# A minibinder against a Puniceicoccaceae carrier domain

The target is a carrier domain-containing protein from a Puniceicoccaceae bacterium, possibly just one domain of it: MQIEEFIIQVEESLEGVPTGSIEPSTAFQELKEWDSLALLTLSDSIDIACGVLLKKNEIDSCLTVEALFELVKSKT

The starting binder has 87 residues: SHEESEESLEEVVEELRRELEVVLKLLEGGDEEEARKGIKKILREFGEKLSRSEVLEIMIEYMEKYADDENFRIFRRILKAVVRELQ

Structure prediction before any mutation:
């Protein structure tokens, strides 16, 4: 999976985020669209797409979309 | 004193964790419908005593700590559905 495809999954998990507004450097956890439902949705999407079960503390440790992408890659 | 006239935040969180243990036992037994009812009950009862976001955070952290991966996946899917229903 390329980072561009991963960004689309992140955008789809953030209800109401503008299309094309997410970049690798985006601090996704600071967005107003980030909440517990977004966390559950993103975790579920990554599990379905990549077979990687991320816990809240692992996601919390990722400051940017790129950091999250690299964490997912390290577990595949 | 405080304890006699008011339920402390610590006491509320301990009660929430006891209810989560019941939900975990239901998941372990494969009783997803009763687990779903328990999750919905928790959100209604404890959402008034704590914020909705605090209840969700405690629920997620509890299940991450105590559920195996399969039951955590089941819990996550149920919780997501219930949260959407209660919006």
């Amino acid at each position: 999976m390329q980072i561009e495809e991963f960004i689309i999954q992140v955008e789809e998990s953030l209800e109401g985020v503008p299309t094309g507004s997410i970049e690798p450097s985006t601090a996704f956890q600071e967005l107003k669209e980030w909440d517990s439902l977004a966390l559950l949705t993103l975790s579920d999407s990554i599990d379905i797409a990549c077979g990687v079960l991320l816990k809240k503390n692992e996601i919390d440790s990722c400051l940017t979309v790129e950091a999250l992408f690299e964490l997912v890659k390290s577990k595949t | 004193s405080h304890e006699e006239s008011e339920e402390s935040l610590e006491e509320v969180v301990e009660e929430l964790r006891r209810e989560l243990e019941v939900v975990l036992k239901l998941l372990e037994g494969g009783d997803e419908e009763e687990a779903r009812k328990g999750i919905k009950k928790i959100l209604r009862e404890f959402g008034e005593k704590l914020s909705r976001s605090e209840v969700l955070e405690i629920m997620i952290e509890y299940m991450e700590k105590y559920a195996d991966d399969e039951n955590f996946r089941i819990f996550r899917r149920i919780l997501k559905a219930v949260v959407r229903e209660l919006q």

The site on the target offers nonpolar side chains (L37, L40, L53), hydroxyl groups (S36, T41, S43), an acidic pair (D44, D47) and a basic pair (K55, K56). The binder faces it with helices 3 and 4. All structures here are computed, and every effect comes from comparing predicted interfaces, with nothing measured. Each mutant is made from the best design so far, called the template, and judged against it.

## The middle and edges of the interface

What happens if we reverse a charge in binder helix 4 with R76E? Predicted binding is weaker. The arginine lies against target L40, S43 and D44, hydrogen-bonds to S43 and forms salt bridges with D44 and D47. Glutamate keeps the L40 contact and the hydrogen bond, but loses both bridges and brings its negative charge close to D44. Attraction has probably turned into repulsion.

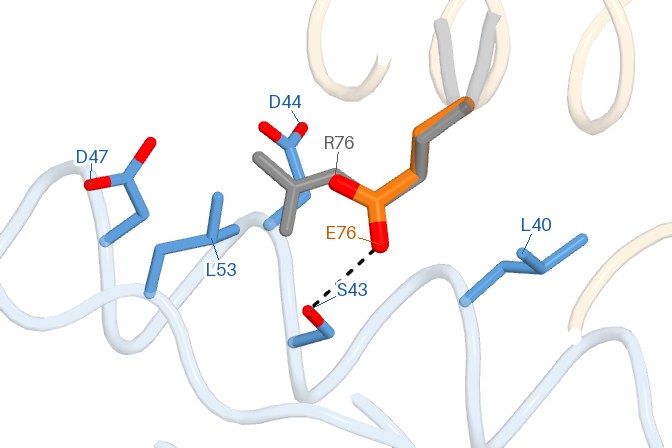
R76E beside target L40, S43, D44, D47 and L53, with the old side chain in gray, the new one in orange and target residues in blue. In every panel, a dashed line is a polar contact in that particular model; the text counts only contacts that most of the models share.

How does helix 3 respond to E64I? This replacement is predicted to impair binding greatly. The glutamate rests against target K55 and K56 and hydrogen-bonds to the K56 backbone. Isoleucine's side chain can neither make that bond nor complement the lysines, which may explain the loss. The mutant has no reliable docked structure, so we cannot say what it touches.

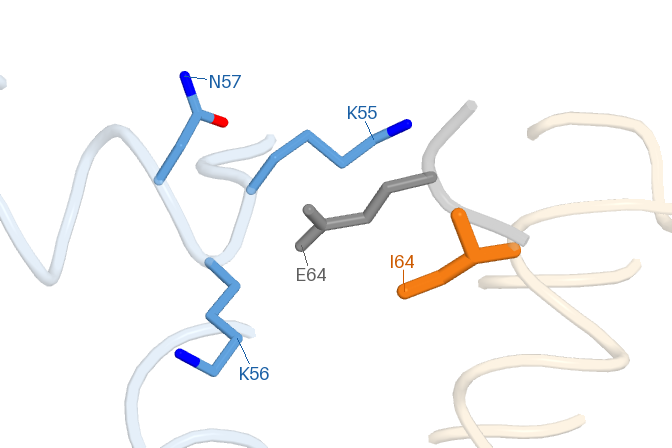
E64I with target K55, K56 and N57.

What about an aromatic ring in helix 4, with R76W? It is computed to be unfavorable. Tryptophan contacts target L39, L40, S43 and L53, but gives up arginine's salt bridges and hydrogen bond, while neighboring contacts shuffle. The added nonpolar contact apparently does not repay the lost polar bonds.

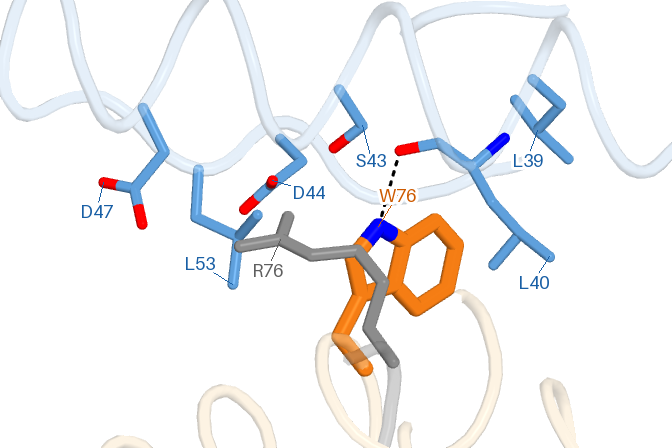
R76W among target L39, L40, S43, D44, D47 and L53.

And a smaller, branched side chain, R76I? Predicted binding is weaker than the template's. Isoleucine sits against target L40 and D44 with no charge or hydrogen bond to offer. Acidic, aromatic and aliphatic replacements all lose the salt bridges, suggesting that positive charge matters here.

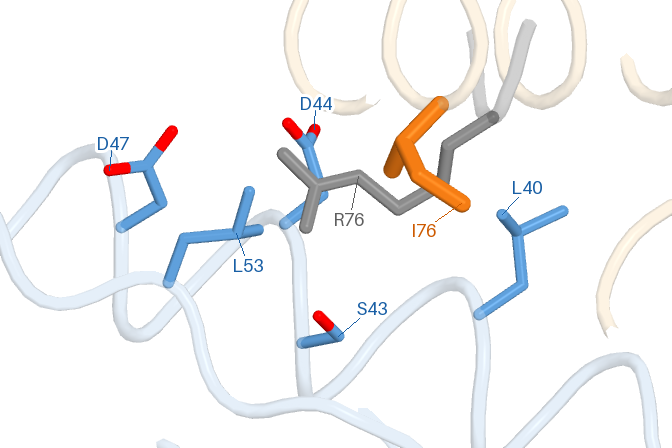
R76I with target L40, S43, D44, D47 and L53.

What does removing a charge from helix 3 with E57N do? Predicted binding is essentially unchanged. Asparagine still touches target K56 but loses the glutamate's salt bridge to it. That bridge seems to be worth little, as is common for exposed ion pairs competing with water. We keep the starting template.

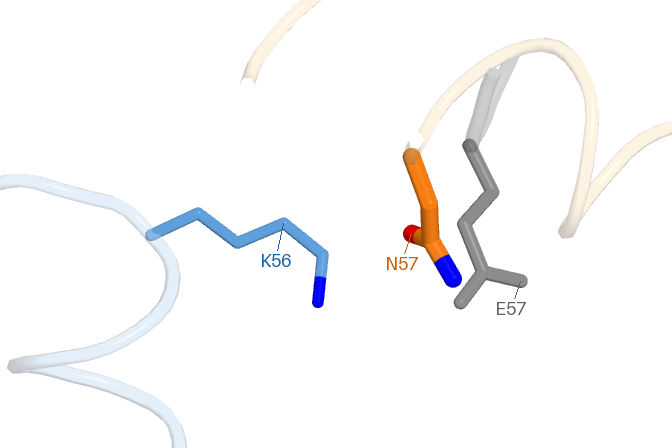
E57N next to target K56.

How does R73F, in helix 4, fare? It is computed to be highly unfavorable. The arginine lies against target D47 and L53 and forms a salt bridge with D47. Phenylalanine could suit a leucine but cannot pair with an aspartate. That explanation is tentative, because the mutant's position on the target is uncertain.

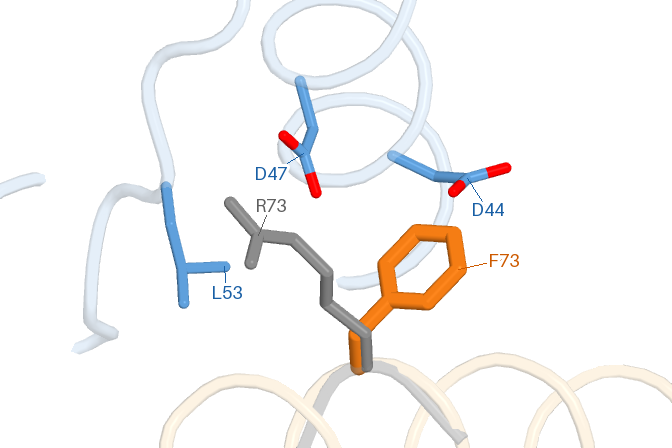
R73F laid onto the template's pose, with target D44, D47 and L53.

## Along binder helices 3 and 4

What does R84F do near the end of helix 4? It is predicted to improve binding greatly. The arginine touches target L37 and has no salt bridge, whereas phenylalanine only grazes L37 and T41. Elsewhere, binder L56 gains target L37, F72 gains K55, and R73 hydrogen-bonds to the G51 backbone. Some contacts disappear, including the bridge from binder R76 to target D44.

The ring's own contacts are too slight to explain the gain. An uncharged side chain may suit this patch and let the binder settle differently. R84F becomes the template.

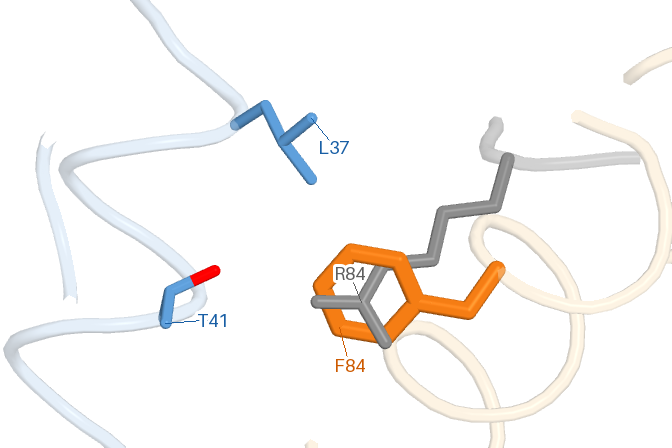
R84F near target L37 and T41.

What if we remove a helix 3 side chain altogether with E57G? The change is computed to be neutral. In this template the glutamate only brushes target S36 and K56. Glycine's backbone hydrogen-bonds to S36, as does binder S53, but these additions bring no clear advantage, and E57 stays.

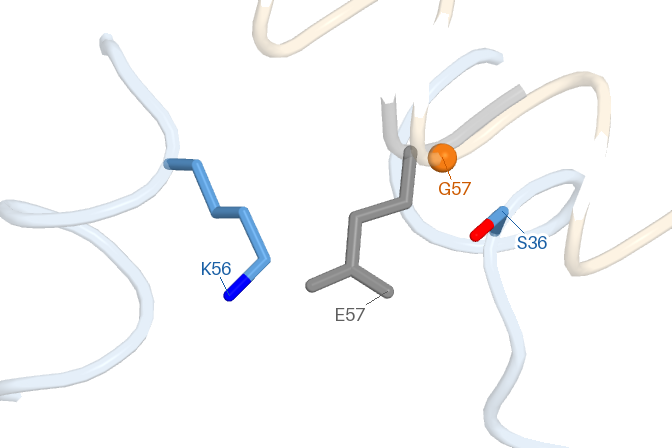
E57G with target S36 and K56.

How much can one hydroxyl group matter, as in F72Y in helix 4? Predicted binding is much weaker. Phenylalanine lies against target L53 and K55, while tyrosine keeps only L53. Binder D69 also loses its salt bridge to K55. The hydroxyl may be hard to accommodate against a leucine and the hydrocarbon stem of a lysine.

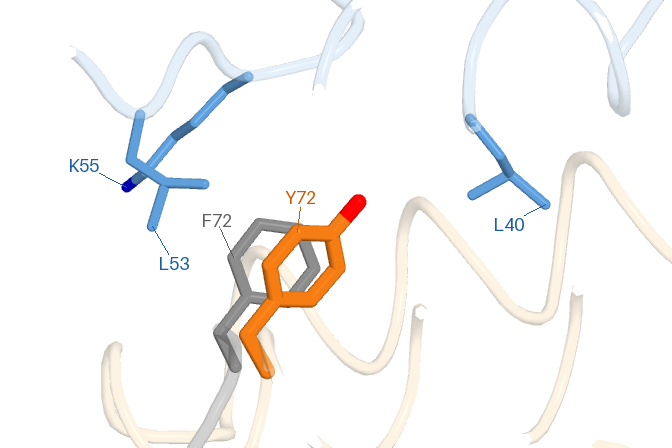
F72Y with target L40, L53 and K55.

What follows from shortening a helix 4 side chain with K80T? Predicted binding is stronger. Lysine contacts target L40 and forms a salt bridge with D44, whereas threonine keeps only the L40 contact. Meanwhile, binder R77 comes against target D44, I60 regains L40, and F84 settles onto T41. The smaller residue may let its neighbors fit better, outweighing the lost bridge. The template is now R84F+K80T.

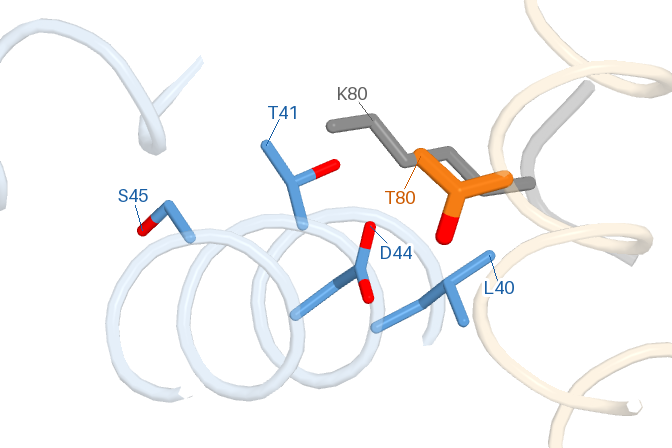
K80T with target L40, T41, D44 and S45.

## The face toward target L53

How does this template take R76L? The replacement is predicted to impair binding severely. Arginine here touches target L40, S43 and D44, bridges to D47, and hydrogen-bonds to S43 and the L54 backbone. Leucine makes only glancing contacts, and binder R77 loses its contact with D44. The position appears to need arginine's reach, charge and hydrogen bond donors.

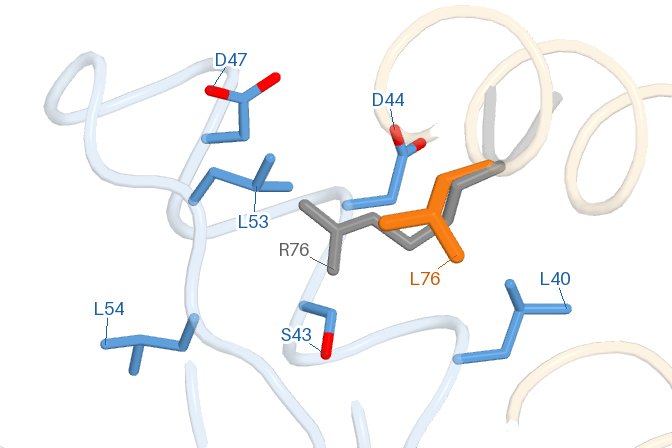
R76L with target L40, S43, D44, D47, L53 and L54.

What does F72Y do now that T80 is present? It is again computed to be strongly unfavorable. The ring keeps target L53 and loses K55, while binder R73 loses its bond to the G51 backbone and R76 slips off S43 and D44. The side effects differ between templates, but the ring loses K55 in both, pointing to a poor local fit.

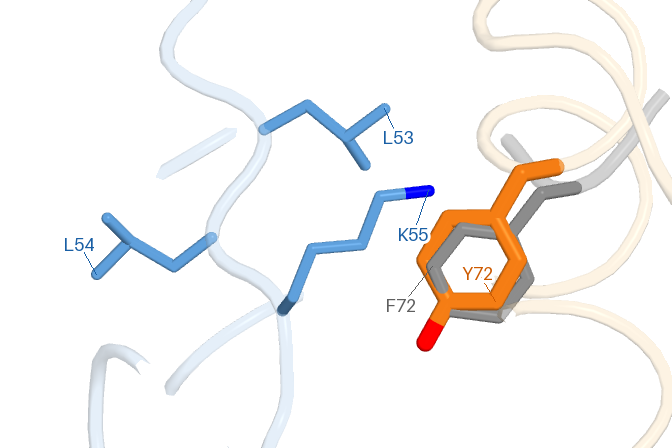
F72Y with target L53, L54 and K55.

What about D69M, earlier in helix 4? Predicted binding is far weaker. Aspartate rests on target L53 and forms a salt bridge with K55, while methionine hardly reaches either. Contacts are also lost as far away as binder L56, so the charge pair may help position the whole binder.

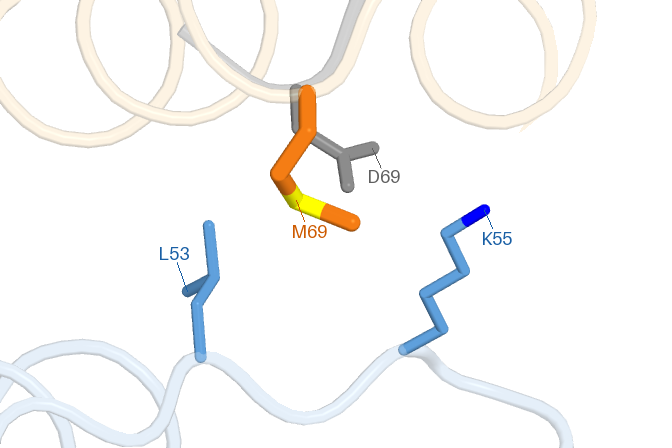
D69M with target L53 and K55.

## Outer positions on the binder

Does S8E, in helix 1, make a difference? Predicted binding stays about the same. Neither serine nor glutamate has a lasting contact with the target, so the added charge presumably faces solvent. The template keeps S8.

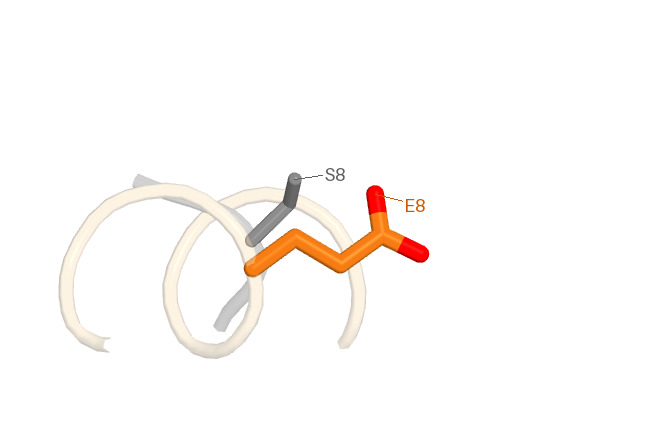
S8E, with no target residue close enough to be drawn.

What happens at the end of helix 4 with F84K? This is computed to be very unfavorable. Phenylalanine sits on target T41, whereas lysine touches L37, as the original arginine did. Binder L56 loses target L37, and the hydrogen bonds from binder S53 and R73 to target S36 and G51 disappear, although R76 regains its D44 bridge. This largely reverses the rearrangement seen with R84F, supporting the idea that the ring helps seat the binder.

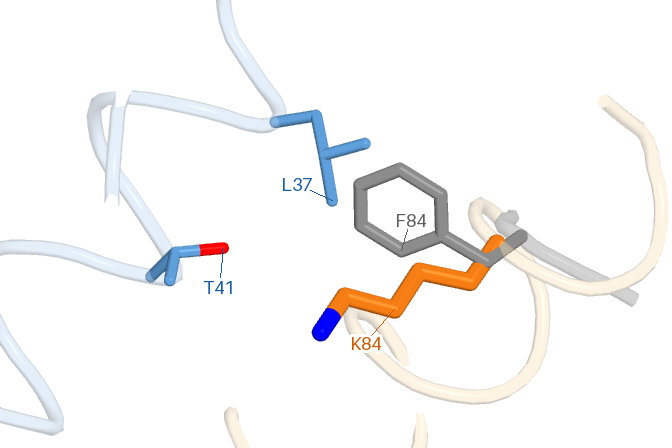
F84K with target L37 and T41, the old binder laid onto the new pose.

How does E57G behave in the R84F+K80T template? Predicted binding hardly moves. Glutamate and glycine both just skim target S36, and binder S53 gains a hydrogen bond to the S36 backbone. This side chain seems dispensable, but removing it gains nothing, so E57 remains.

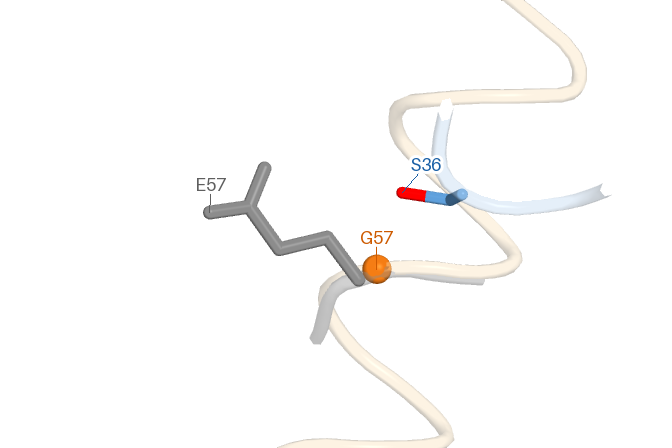
E57G beside target S36.

And I74T, within helix 4? It is computed to have little effect. Neither residue holds a steady contact with the target, though the adjacent binder R73 does. A helix turns about 100 degrees per residue, so neighbors can face quite different surroundings. The template keeps I74.

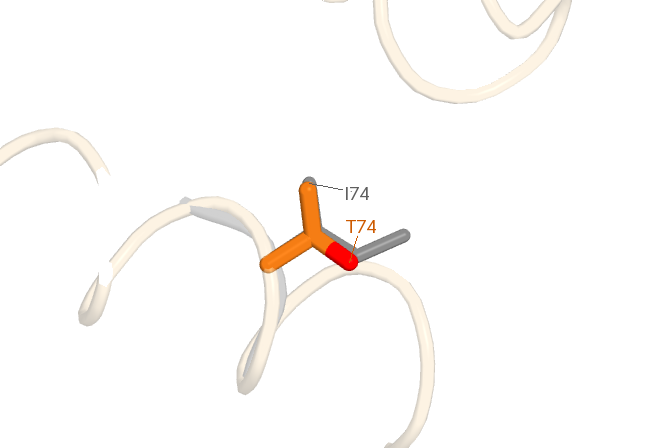
I74T, with no target residue near enough to be drawn.

## What the target wants

The best design is R84F+K80T, with a confidently modelled interface and much stronger predicted binding than the start: SHEESEESLEEVVEELRRELEVVLKLLEGGDEEEARKGIKKILREFGEKLSRSEVLEIMIEYMEKYADDENFRIFRRILTAVVFELQ

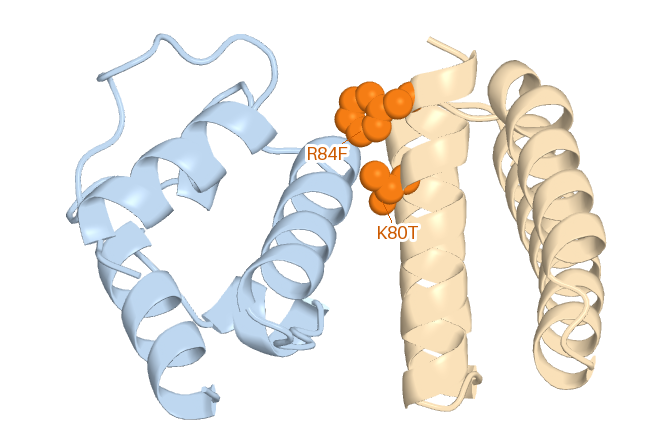
The final complex, with the target in pale blue, the binder in pale orange and the side chains that differ from the start as orange spheres.

The predictions favor arginines at binder 73 and 76, which pair with target D47 and hydrogen-bond to the nearby backbone. Toward target K55 and K56, they favor acidic residues at binder 64 and 69, with phenylalanine at 72 lying across target L53 and K55. Binder R77 and E61 also form salt bridges in the final model, though neither was varied.

Toward target L37, L40 and T41, the predictions favor uncharged residues: a compact threonine at binder 80 and phenylalanine at 84, alongside the untested L56, I60 and L79. Binder positions 8, 57 and 74 tolerate the replacements tried.

The changes to avoid are nonpolar residues at binder 64, 69, 73 or 76, an acid at 76, tyrosine at 72 and a long basic side chain at 84. Each salt bridge needs judging in its setting: replacements that remove those to target D47 or K55 weaken predicted binding, while those made by binder E57 and K80 appear expendable.